The starting design was an antibody Fv modelled against a bacterial acylphosphatase. All structures and outcomes here came from computation, and none was measured.

Target: MTVERKRAQIRIAGKVQGVFFRASAREQARARNLGGWVRNNPDGTVEAVLEGPADDVEEVVEWAHHGPKAAQVDDIDVQWMDPKGDVQTFEVRR

Starting design: VH: EVKLEESGAELVRPGASVTLSCAASGYTLTKRAIHWVKQPPVGGLEWIGTLSAGAGLTAYNQNFKGRATLTADKSSSTAYMELRSLTSEDSAVYYCTRNAFLEHDGISYLVIDYWGQGTSVTVSS VL: DIQMTQSPSSLSASLGGKVTITCQSSQDIKNKLGWYQHKPGKGPRLLIHYASTLLPDIPSRFSGSGSGRDYSFSISNLEPEDTATYYCLQLRSRPATFGAGTKLELK

Modelled complex:
Amino acid sequence: MTVERKRAQIRIAGKVQGVFFRASAREQARARNLGGWVRNNPDGTVEAVLEGPADDVEEVVEWAHHGPKAAQVDDIDVQWMDPKGDVQTFEVRR
Amino acid sequence: EVKLEESGAELVRPGASVTLSCAASGYTLTKRAIHWVKQPPVGGLEWIGTLSAGAGLTAYNQNFKGRATLTADKSSSTAYMELRSLTSEDSAVYYCTRNAFLEHDGISYLVIDYWGQGTSVTVSS
Amino acid sequence: DIQMTQSPSSLSASLGGKVTITCQSSQDIKNKLGWYQHKPGKGPRLLIHYASTLLPDIPSRFSGSGSGRDYSFSISNLEPEDTATYYCLQLRSRPATFGAGTKLELK
């Protein structure tokens, strides 16, 4: 049985920096063995890439609409892509 | 207070289409996926499809063979299911439901936490 | 699709007793399973999530256990209000799928 894989690139706007968003996203992604990364952008948004089994990627993308308890997510831009295979672990960047 | 209010009972003829609505309040509709579930008079619950408007995803049960279409209107906070080419086998109660996240050992997991009251659809000649 | 096999289809039990309902999935669902109580005229009510974790307002006489493909749900010290149909639901993979249900009646 072949497991469908997906890649998502997301950009999260709102009160999302300084609220443990990156650490929480890493925790959610690593619990599901997803590859990718998360970072704070200079414009105040949080950006992430997630790659792995489709159901697991989709669950973390859905979680990102809430974020950690302290976050206030106003908007999220989700871009679905084919898997690239260039991320093996999930890391916080810069 | 979260509410999912479904549209009223429908009596329709075989071959017709019906559109059921699910008005959400107490949360932002696009932040949570909506599922539609069929409860036939005999038998158990059957999942029809999921709309994750915020993620841009829609998924359907193959048993409905492309006869179901899920949409949402952000401005009215209302989700819709259109069910086409109705037969007597489509006579059922239809629920809308939503996803939430609940924690177990520090990790958030999906649940379906709220259900509408159900809409009865009767397909009769 | 992930098939959920729930048994038994019906139960009759005495007040104060204990019942156990099982669900088996066609593949590993990694504890992504909920147990629901369904009474006529209402939407189902979530009792247990992640196979074993009770929601805050659910009495401790309800319990869930299991892992992998094999899951159990028990009600101890049965009360009249427990008369209902009970379902398991997996949320590991789309489409979400339900067990066929267990109708519980108290004598």

Residues are numbered sequentially along each chain, not by an antibody numbering scheme. The Fv sat mainly on the target's helices. Heavy-chain CDR-H3 lay across target E59, E62, W63 and H66 and reached over to E27, Q28, A31 and R32. CDR-H1 met target E62, H65, H66 and V73, while CDR-H2 touched E58 and W80. The light chain brought basic side chains to the target's acidic D56, E58 and E59.

## Design 1: heavy-chain Y109R

Heavy-chain Y109, in CDR-H3, only grazed target R32 and E59. Y109R was expected to weaken binding greatly. The variant could not be placed reliably on the target. Such light contacts did not explain the loss, though the ring may have supported the loop's shape.

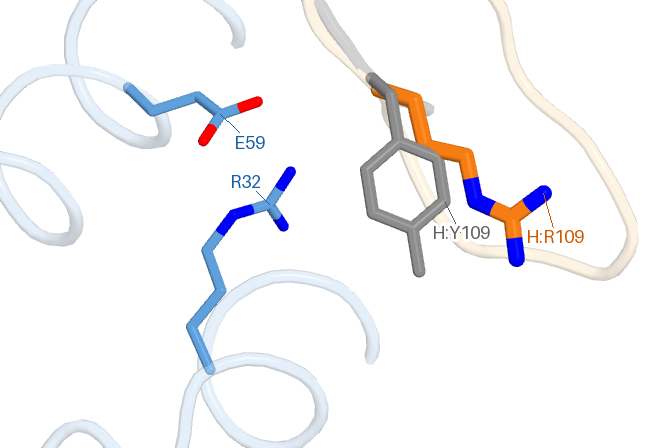
Heavy-chain Y109R laid onto the parent's pose near target R32 and E59, with the old side chain gray, the new one orange and target residues blue. Dashes in these pictures mark polar contacts in a single prediction; the text follows the consensus of the predictions, so the two can differ.

## Design 2: heavy-chain F101Y

Heavy-chain F101, also in CDR-H3, nestled against target E59, E62, W63 and H66. In a word, the prediction for F101Y was worse, and by a wide margin. No dependable pose emerged, perhaps because the site had no room for the added hydroxyl.

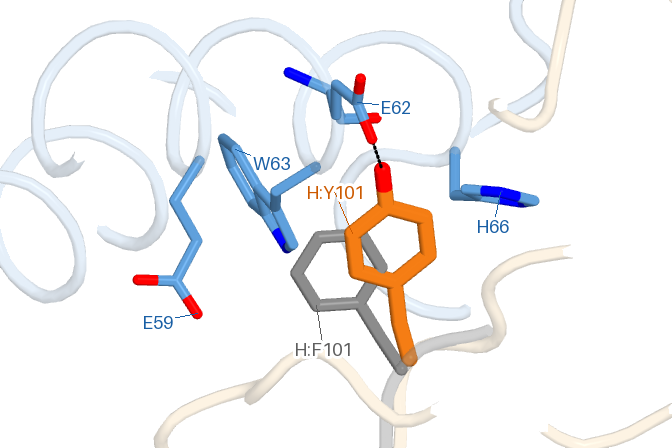
Heavy-chain F101Y with target E59, E62, W63 and H66.

## Design 3: heavy-chain L57Y+N99S

Heavy-chain L57, in CDR-H2, rested on target E58 and W80, while N99, in CDR-H3, lay against target E62 and hydrogen-bonded to it. The L57Y+N99S variant was predicted to bind about as well as the parent sequence. It adopted a different pose, with Y57 stacked against and hydrogen-bonded to target H66, and S99 keeping the bond to E62. One set of contacts had apparently been traded for another, and neither substitution was kept.

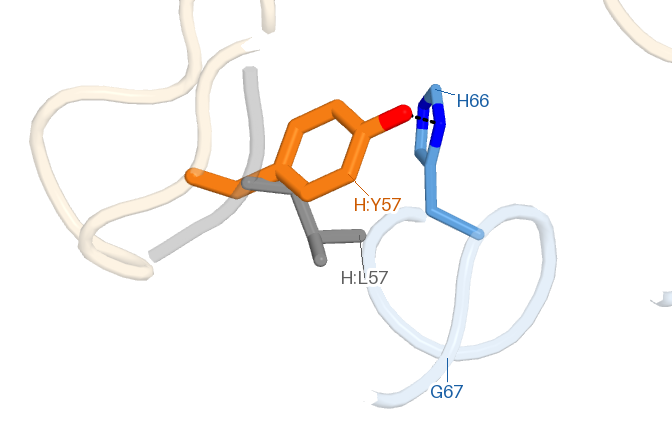
Heavy-chain L57Y near target H66 and G67, with the old binder laid onto the new pose.

## Design 4: heavy-chain A55F

Heavy-chain A55, in CDR-H2, hydrogen-bonded through its backbone to target W80. A55F was expected to weaken binding severely. Its placement was uncertain, and a phenyl ring may have been too bulky where the loop ran so close to the target.

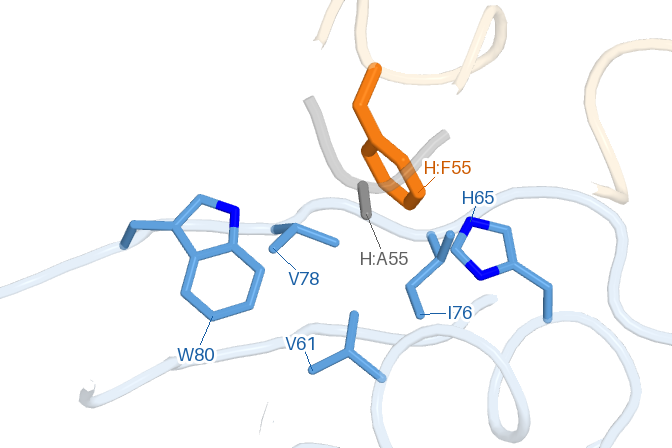
Heavy-chain A55F laid onto the parent's pose near target V61, H65, I76, V78 and W80.

## Design 5: heavy-chain T30I+Y109R

Heavy-chain T30, in CDR-H1, brushed target H65, as Y109 did target R32 and E59. The computed verdict on T30I+Y109R was much worse. There was no trustworthy pose. Y109R had done the same alone, so this said little about T30I beyond its failure to compensate.

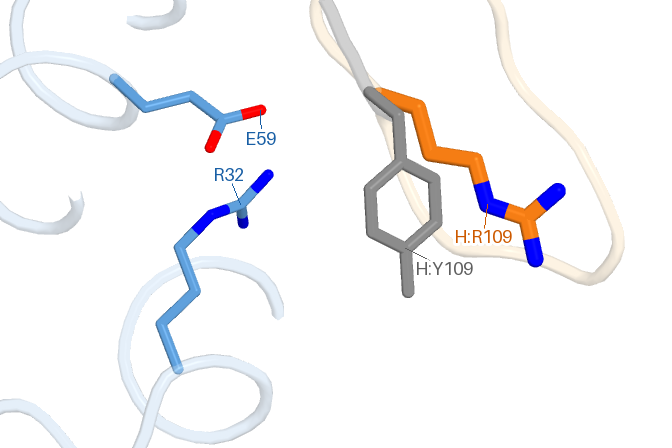
Heavy-chain Y109R laid onto the parent's pose beside target R32 and E59.

## Design 6: heavy-chain F101H

Here histidine replaced the heavy-chain phenyl ring that sat among target E59, E62, W63 and H66. The F101H variant was predicted to bind less well. H101 packed only against target H66, although heavy-chain L110 picked up target E62 and light-chain R94 gained a backbone hydrogen bond to target D55. The smaller, more polar ring probably filled the site poorly. Together with F101Y, this suggested a need for phenylalanine's particular size and nonpolar character.

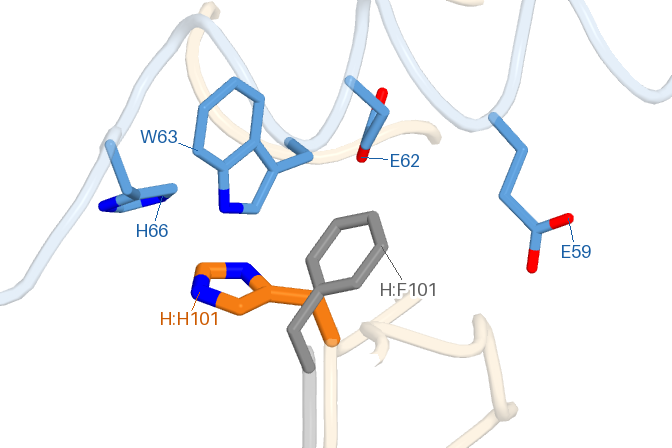
Heavy-chain F101H with target E59, E62, W63 and H66.

## Design 7: heavy-chain S108L

Heavy-chain S108, in CDR-H3, made backbone hydrogen bonds to target Q28 and R32. S108L was expected to weaken binding sharply. The model found no convincing arrangement. A bulky, greasy side chain may have kept the backbone from reaching those partners.

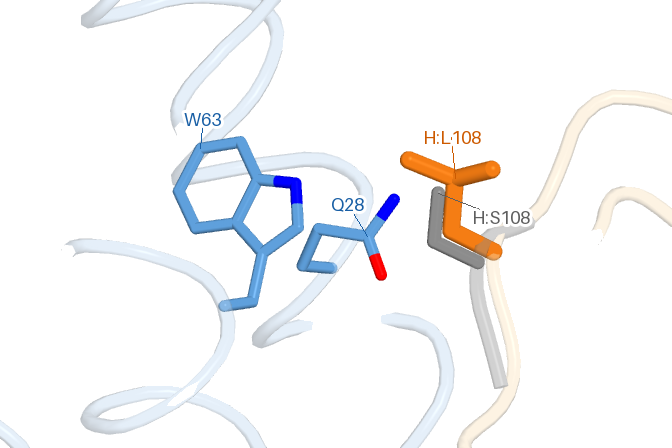
Heavy-chain S108L with target Q28 and W63.

## Design 8: heavy-chain A33R+I107V

Heavy-chain A33, in CDR-H1, had a backbone hydrogen bond to target E62, and I107, in CDR-H3, leaned on target E27 and A31. Summed up in a word, the forecast for A33R+I107V was better, and it became the parent sequence.

R33 lay along target E62 and formed a salt bridge with it, while V107 kept only the contact with A31. Elsewhere, heavy-chain K31, A55 and L57 lost contacts with target H65, W80 and E58, respectively. The new charge pair plausibly outweighed these losses, but this design could not separate the two substitutions.

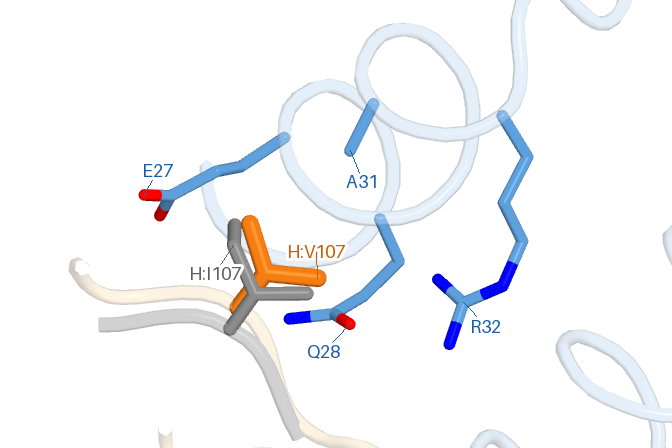
Heavy-chain I107V with target E27, Q28, A31 and R32.

## Design 9: heavy-chain R32K+Y109S

Heavy-chain R32, in CDR-H1, lay against target H66, and Y109 still skimmed target R32 and E59. The R32K+Y109S variant bound far less well in the prediction. It had no reliable pose. Losing the tyrosine was the likelier cause, given Y109R, though R32K could not be cleared.

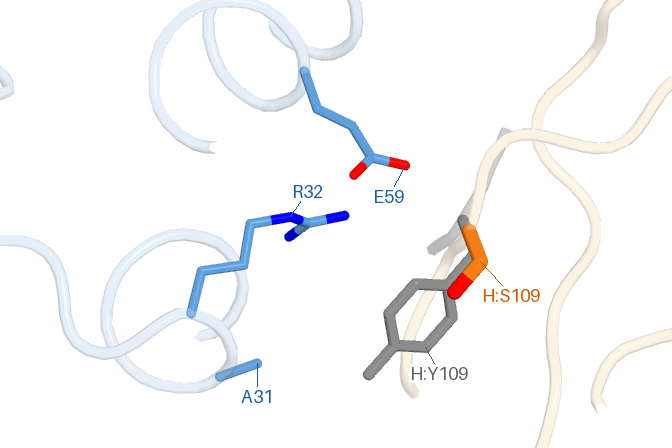
Heavy-chain Y109S with target A31, R32 and E59.

## Design 10: heavy-chain S108D

Heavy-chain S108 still held target Q28 and R32 by backbone hydrogen bonds. S108D was expected to improve binding, and it was carried into the parent sequence.

D108 kept those bonds, and added both hydrogen bonds and packing with target Q28 and W63. A short carboxylate can accept hydrogen bonds from a glutamine amide and a tryptophan ring NH. Leucine cannot, which may explain why the two substitutions went opposite ways.

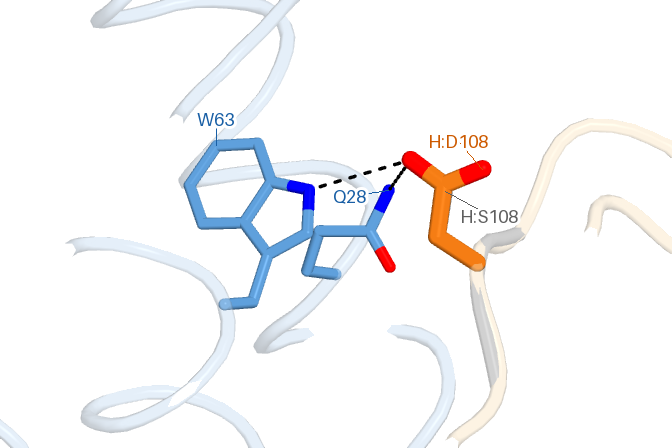
Heavy-chain S108D with target Q28 and W63.

## Design 11: heavy-chain F101R + light-chain S93K

Heavy-chain F101 filled the site formed by target E59, E62, W63 and H66, and light-chain S93, in CDR-L3, hydrogen-bonded to target D55. The short verdict on F101R+S93K was far worse, as modelled. No credible pose was found, despite the acidic neighbours available to both new side chains. Removing the phenyl ring probably mattered, although S93K was not tested alone.

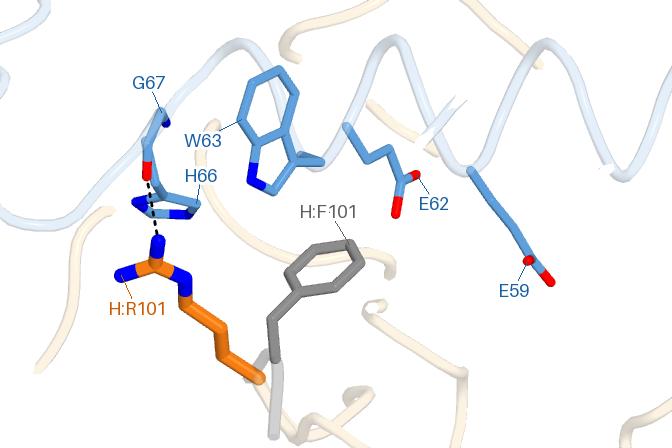
Heavy-chain F101R with target E59, E62, W63, H66 and G67.

## Design 12: heavy-chain R32E+G54R

By now heavy-chain R32 made only glancing contact with target H66, and G54, in CDR-H2, had no consistent partner. The R32E+G54R variant was predicted to bind better and became the parent sequence.

R54 lay against target H65 and hydrogen-bonded to its backbone, and heavy-chain S52 gained a hydrogen bond to target E62. E32 remained at the fringe of H66. The long arginine seemed to bridge a gap that glycine had left, but the gain could only be assigned to the pair.

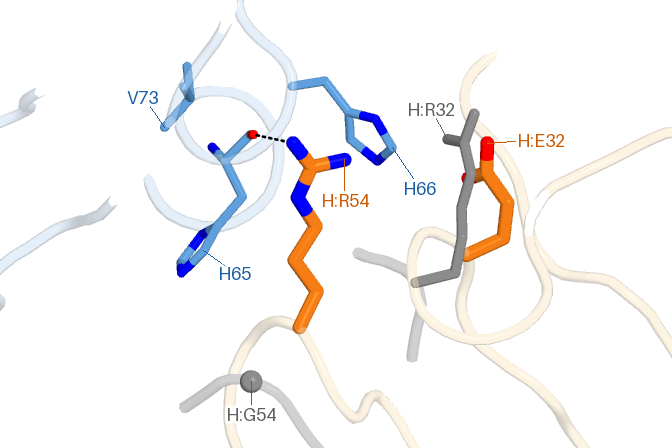
Heavy-chain G54R and R32E with target H65, H66 and V73.

## Design 13: heavy-chain L110R

Heavy-chain L110, in CDR-H3, rested on target E59 and made a backbone hydrogen bond to it. L110R was expected to weaken binding.

R110 kept both contacts and added a salt bridge to target E62, and heavy-chain R54 gained a hydrogen bond to target H65. However, heavy-chain S52 lost its bond to E62, and light-chain R94 lost its salt bridge to target E58. With heavy-chain R33 already serving E62, another arginine may simply have displaced useful partners.

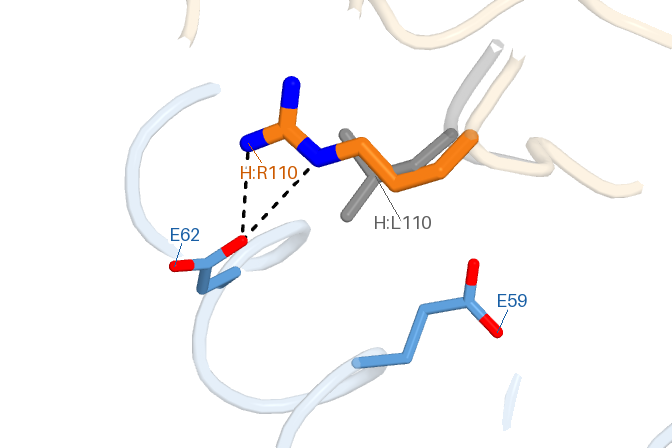
Heavy-chain L110R with target E59 and E62.

## Design 14: heavy-chain V107I+Y109D

Heavy-chain V107 touched target A31, and Y109 now lay against target R32. In brief, the prediction for V107I+Y109D was much worse.

I107 regained target E27, but D109 put a negative charge near target E59, and light-chain K32 lost its salt bridge to target D56. Since isoleucine had been tolerated earlier, suspicion fell on Y109D. Repulsion may have contributed, but the arginine and serine results pointed to loss of the ring as the common problem.

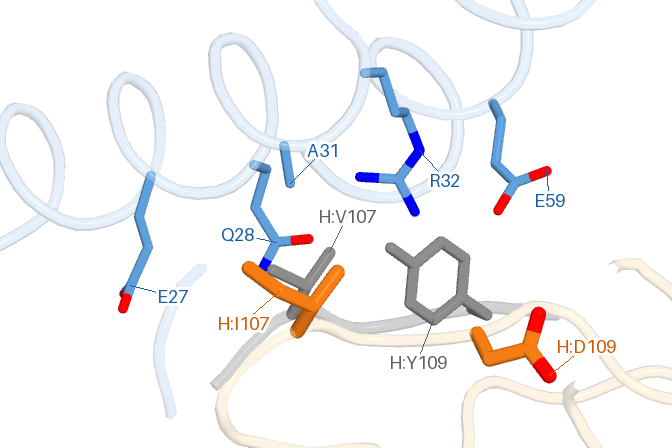
Heavy-chain V107I and Y109D with target E27, Q28, A31, R32 and E59.

## Design 15: light-chain R92D

Light-chain R92, in CDR-L3, formed a salt bridge with target D56. The R92D variant bound less well, according to the model.

D92 faced that aspartate with a like charge, probably turning attraction into repulsion. Light-chain R94 gained a salt bridge and a backbone hydrogen bond to target D55, but light-chain K32 lost its bridge to target E59, and heavy-chain D108 no longer packed against target Q28.

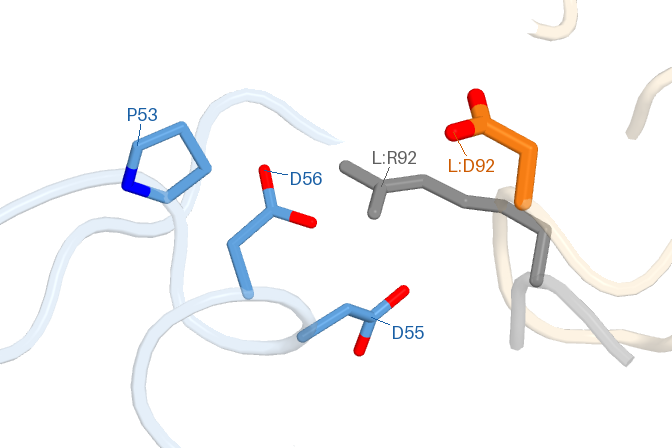
Light-chain R92D with target P53, D55 and D56.

## Design 16: heavy-chain Y109R + light-chain S93N

Heavy-chain Y109 rested on target R32, and light-chain S93 hydrogen-bonded to target D55. Y109R+S93N was expected to weaken binding greatly.

R109 only skimmed target A31, R32 and E59, and N93 brushed target V3 and D55 without the hydrogen bond. Heavy-chain A55 gained contact with target E62. Arginine appeared a poor stand-in for a ring lying against the target's own arginine, though S93N may have shared the blame.

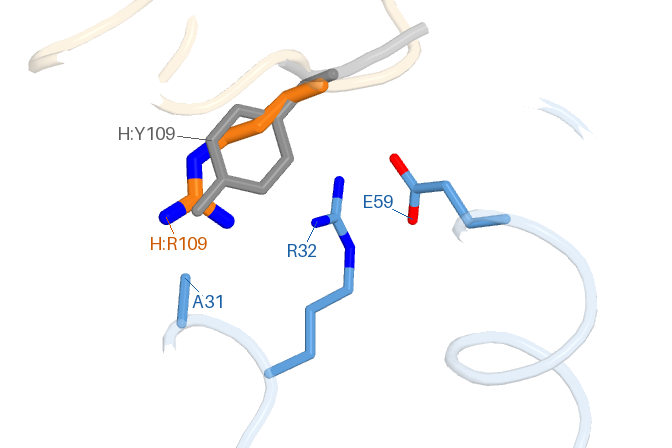
Heavy-chain Y109R with target A31, R32 and E59.

## Design 17: heavy-chain R33A

Heavy-chain R33 lay along target E62 in a salt bridge, and this substitution restored the starting alanine. In a word, R33A was computed to be worse.

A33 had no lasting contact with the target. Heavy-chain S52 also lost its bond to E62, and heavy-chain D108 lost its packing and one kind of hydrogen bonding with target Q28. This isolated the value of R33 in this parent sequence and suggested that it steadied contacts beyond its own.

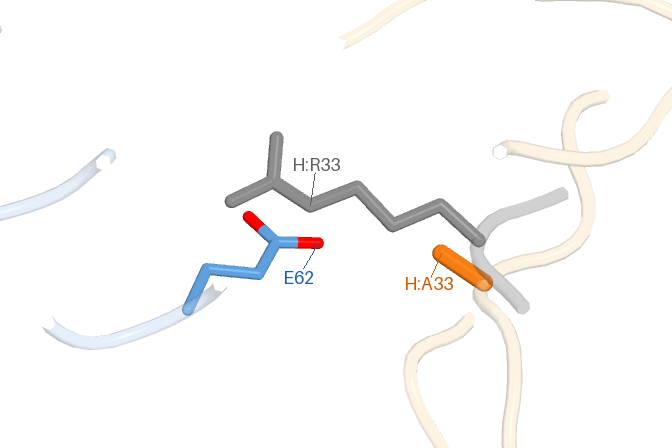
Heavy-chain R33A with target E62.

## Design 18: heavy-chain S52A + light-chain R92L

Heavy-chain S52, in CDR-H2, hydrogen-bonded to target E62, and light-chain R92 paired with target D56. The S52A+R92L variant was predicted to bind more weakly.

A52 just grazed target E62, and L92 just grazed target D55. Light-chain R94 gained a salt bridge to D55, while heavy-chain D108 lost its packing with target Q28. Each substitution removed a polar partner from an acidic residue, so both may have contributed.

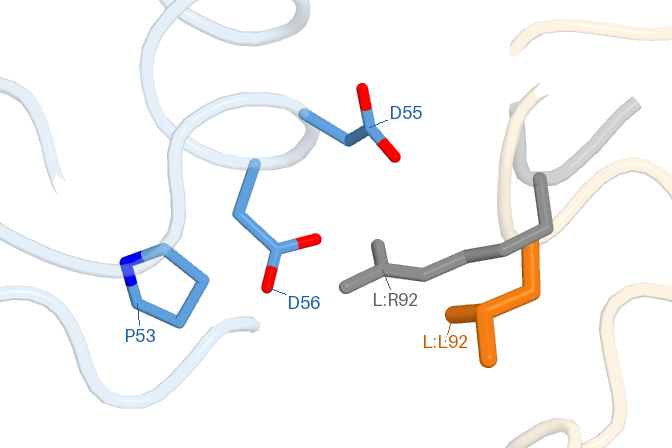
Light-chain R92L with target P53, D55 and D56.

## The final design

The best sequence was design 12, carrying heavy-chain R32E+A33R+G54R+I107V+S108D with the light chain unchanged. It was predicted to bind far better than the starting design, and its interface was modelled with confidence.

Final design: VH: EVKLEESGAELVRPGASVTLSCAASGYTLTKERIHWVKQPPVGGLEWIGTLSARAGLTAYNQNFKGRATLTADKSSSTAYMELRSLTSEDSAVYYCTRNAFLEHDGVDYLVIDYWGQGTSVTVSS VL: DIQMTQSPSSLSASLGGKVTITCQSSQDIKNKLGWYQHKPGKGPRLLIHYASTLLPDIPSRFSGSGSGRDYSFSISNLEPEDTATYYCLQLRSRPATFGAGTKLELK

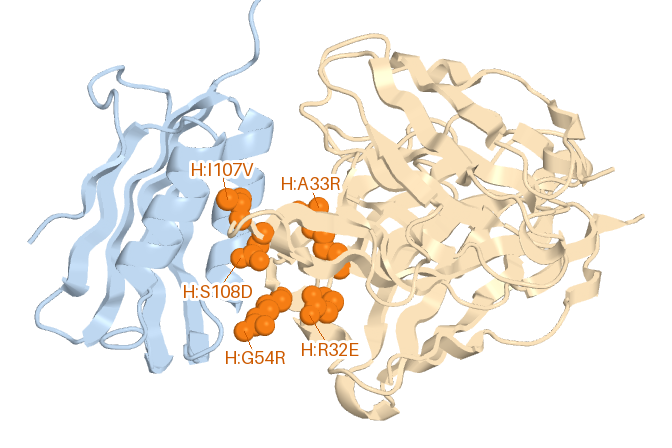
The final complex, with the target pale blue, the binder pale orange and side chains that differ from the start as orange spheres.

## What the target wants

The predictions favored a nonpolar ring at the centre of this helical surface, with well-placed polar partners around it. In the heavy chain, that meant phenylalanine at 101 against target E59, E62, W63 and H66, tyrosine at 109 beside target R32, and leucine at 110 on target E59. A short, acidic hydrogen-bond acceptor at 108 suited target Q28 and W63, and arginine at 33 suited target E62. Heavy-chain S52 bonding to E62, R54 on target H65 and V107 on target A31 completed the favored arrangement, though none was tested alone.

In the light chain, the predictions favored keeping arginine at 92 opposite target D56. The best design also retained K32 against target D56 and E59, S93 against D55, and R94 against E58.

The predictions argued against replacing heavy-chain F101 or Y109, even with a close relative in the case of F101, against bulky hydrophobic side chains at heavy-chain 55 or 108, and against acidic ones facing target D56 or E59. Although the surface was acidic, adding positive charge was no general remedy. The arginines that were kept replaced small residues that made little side-chain contact, while those that replaced heavy-chain F101, Y109 or L110 all came with weaker predicted binding.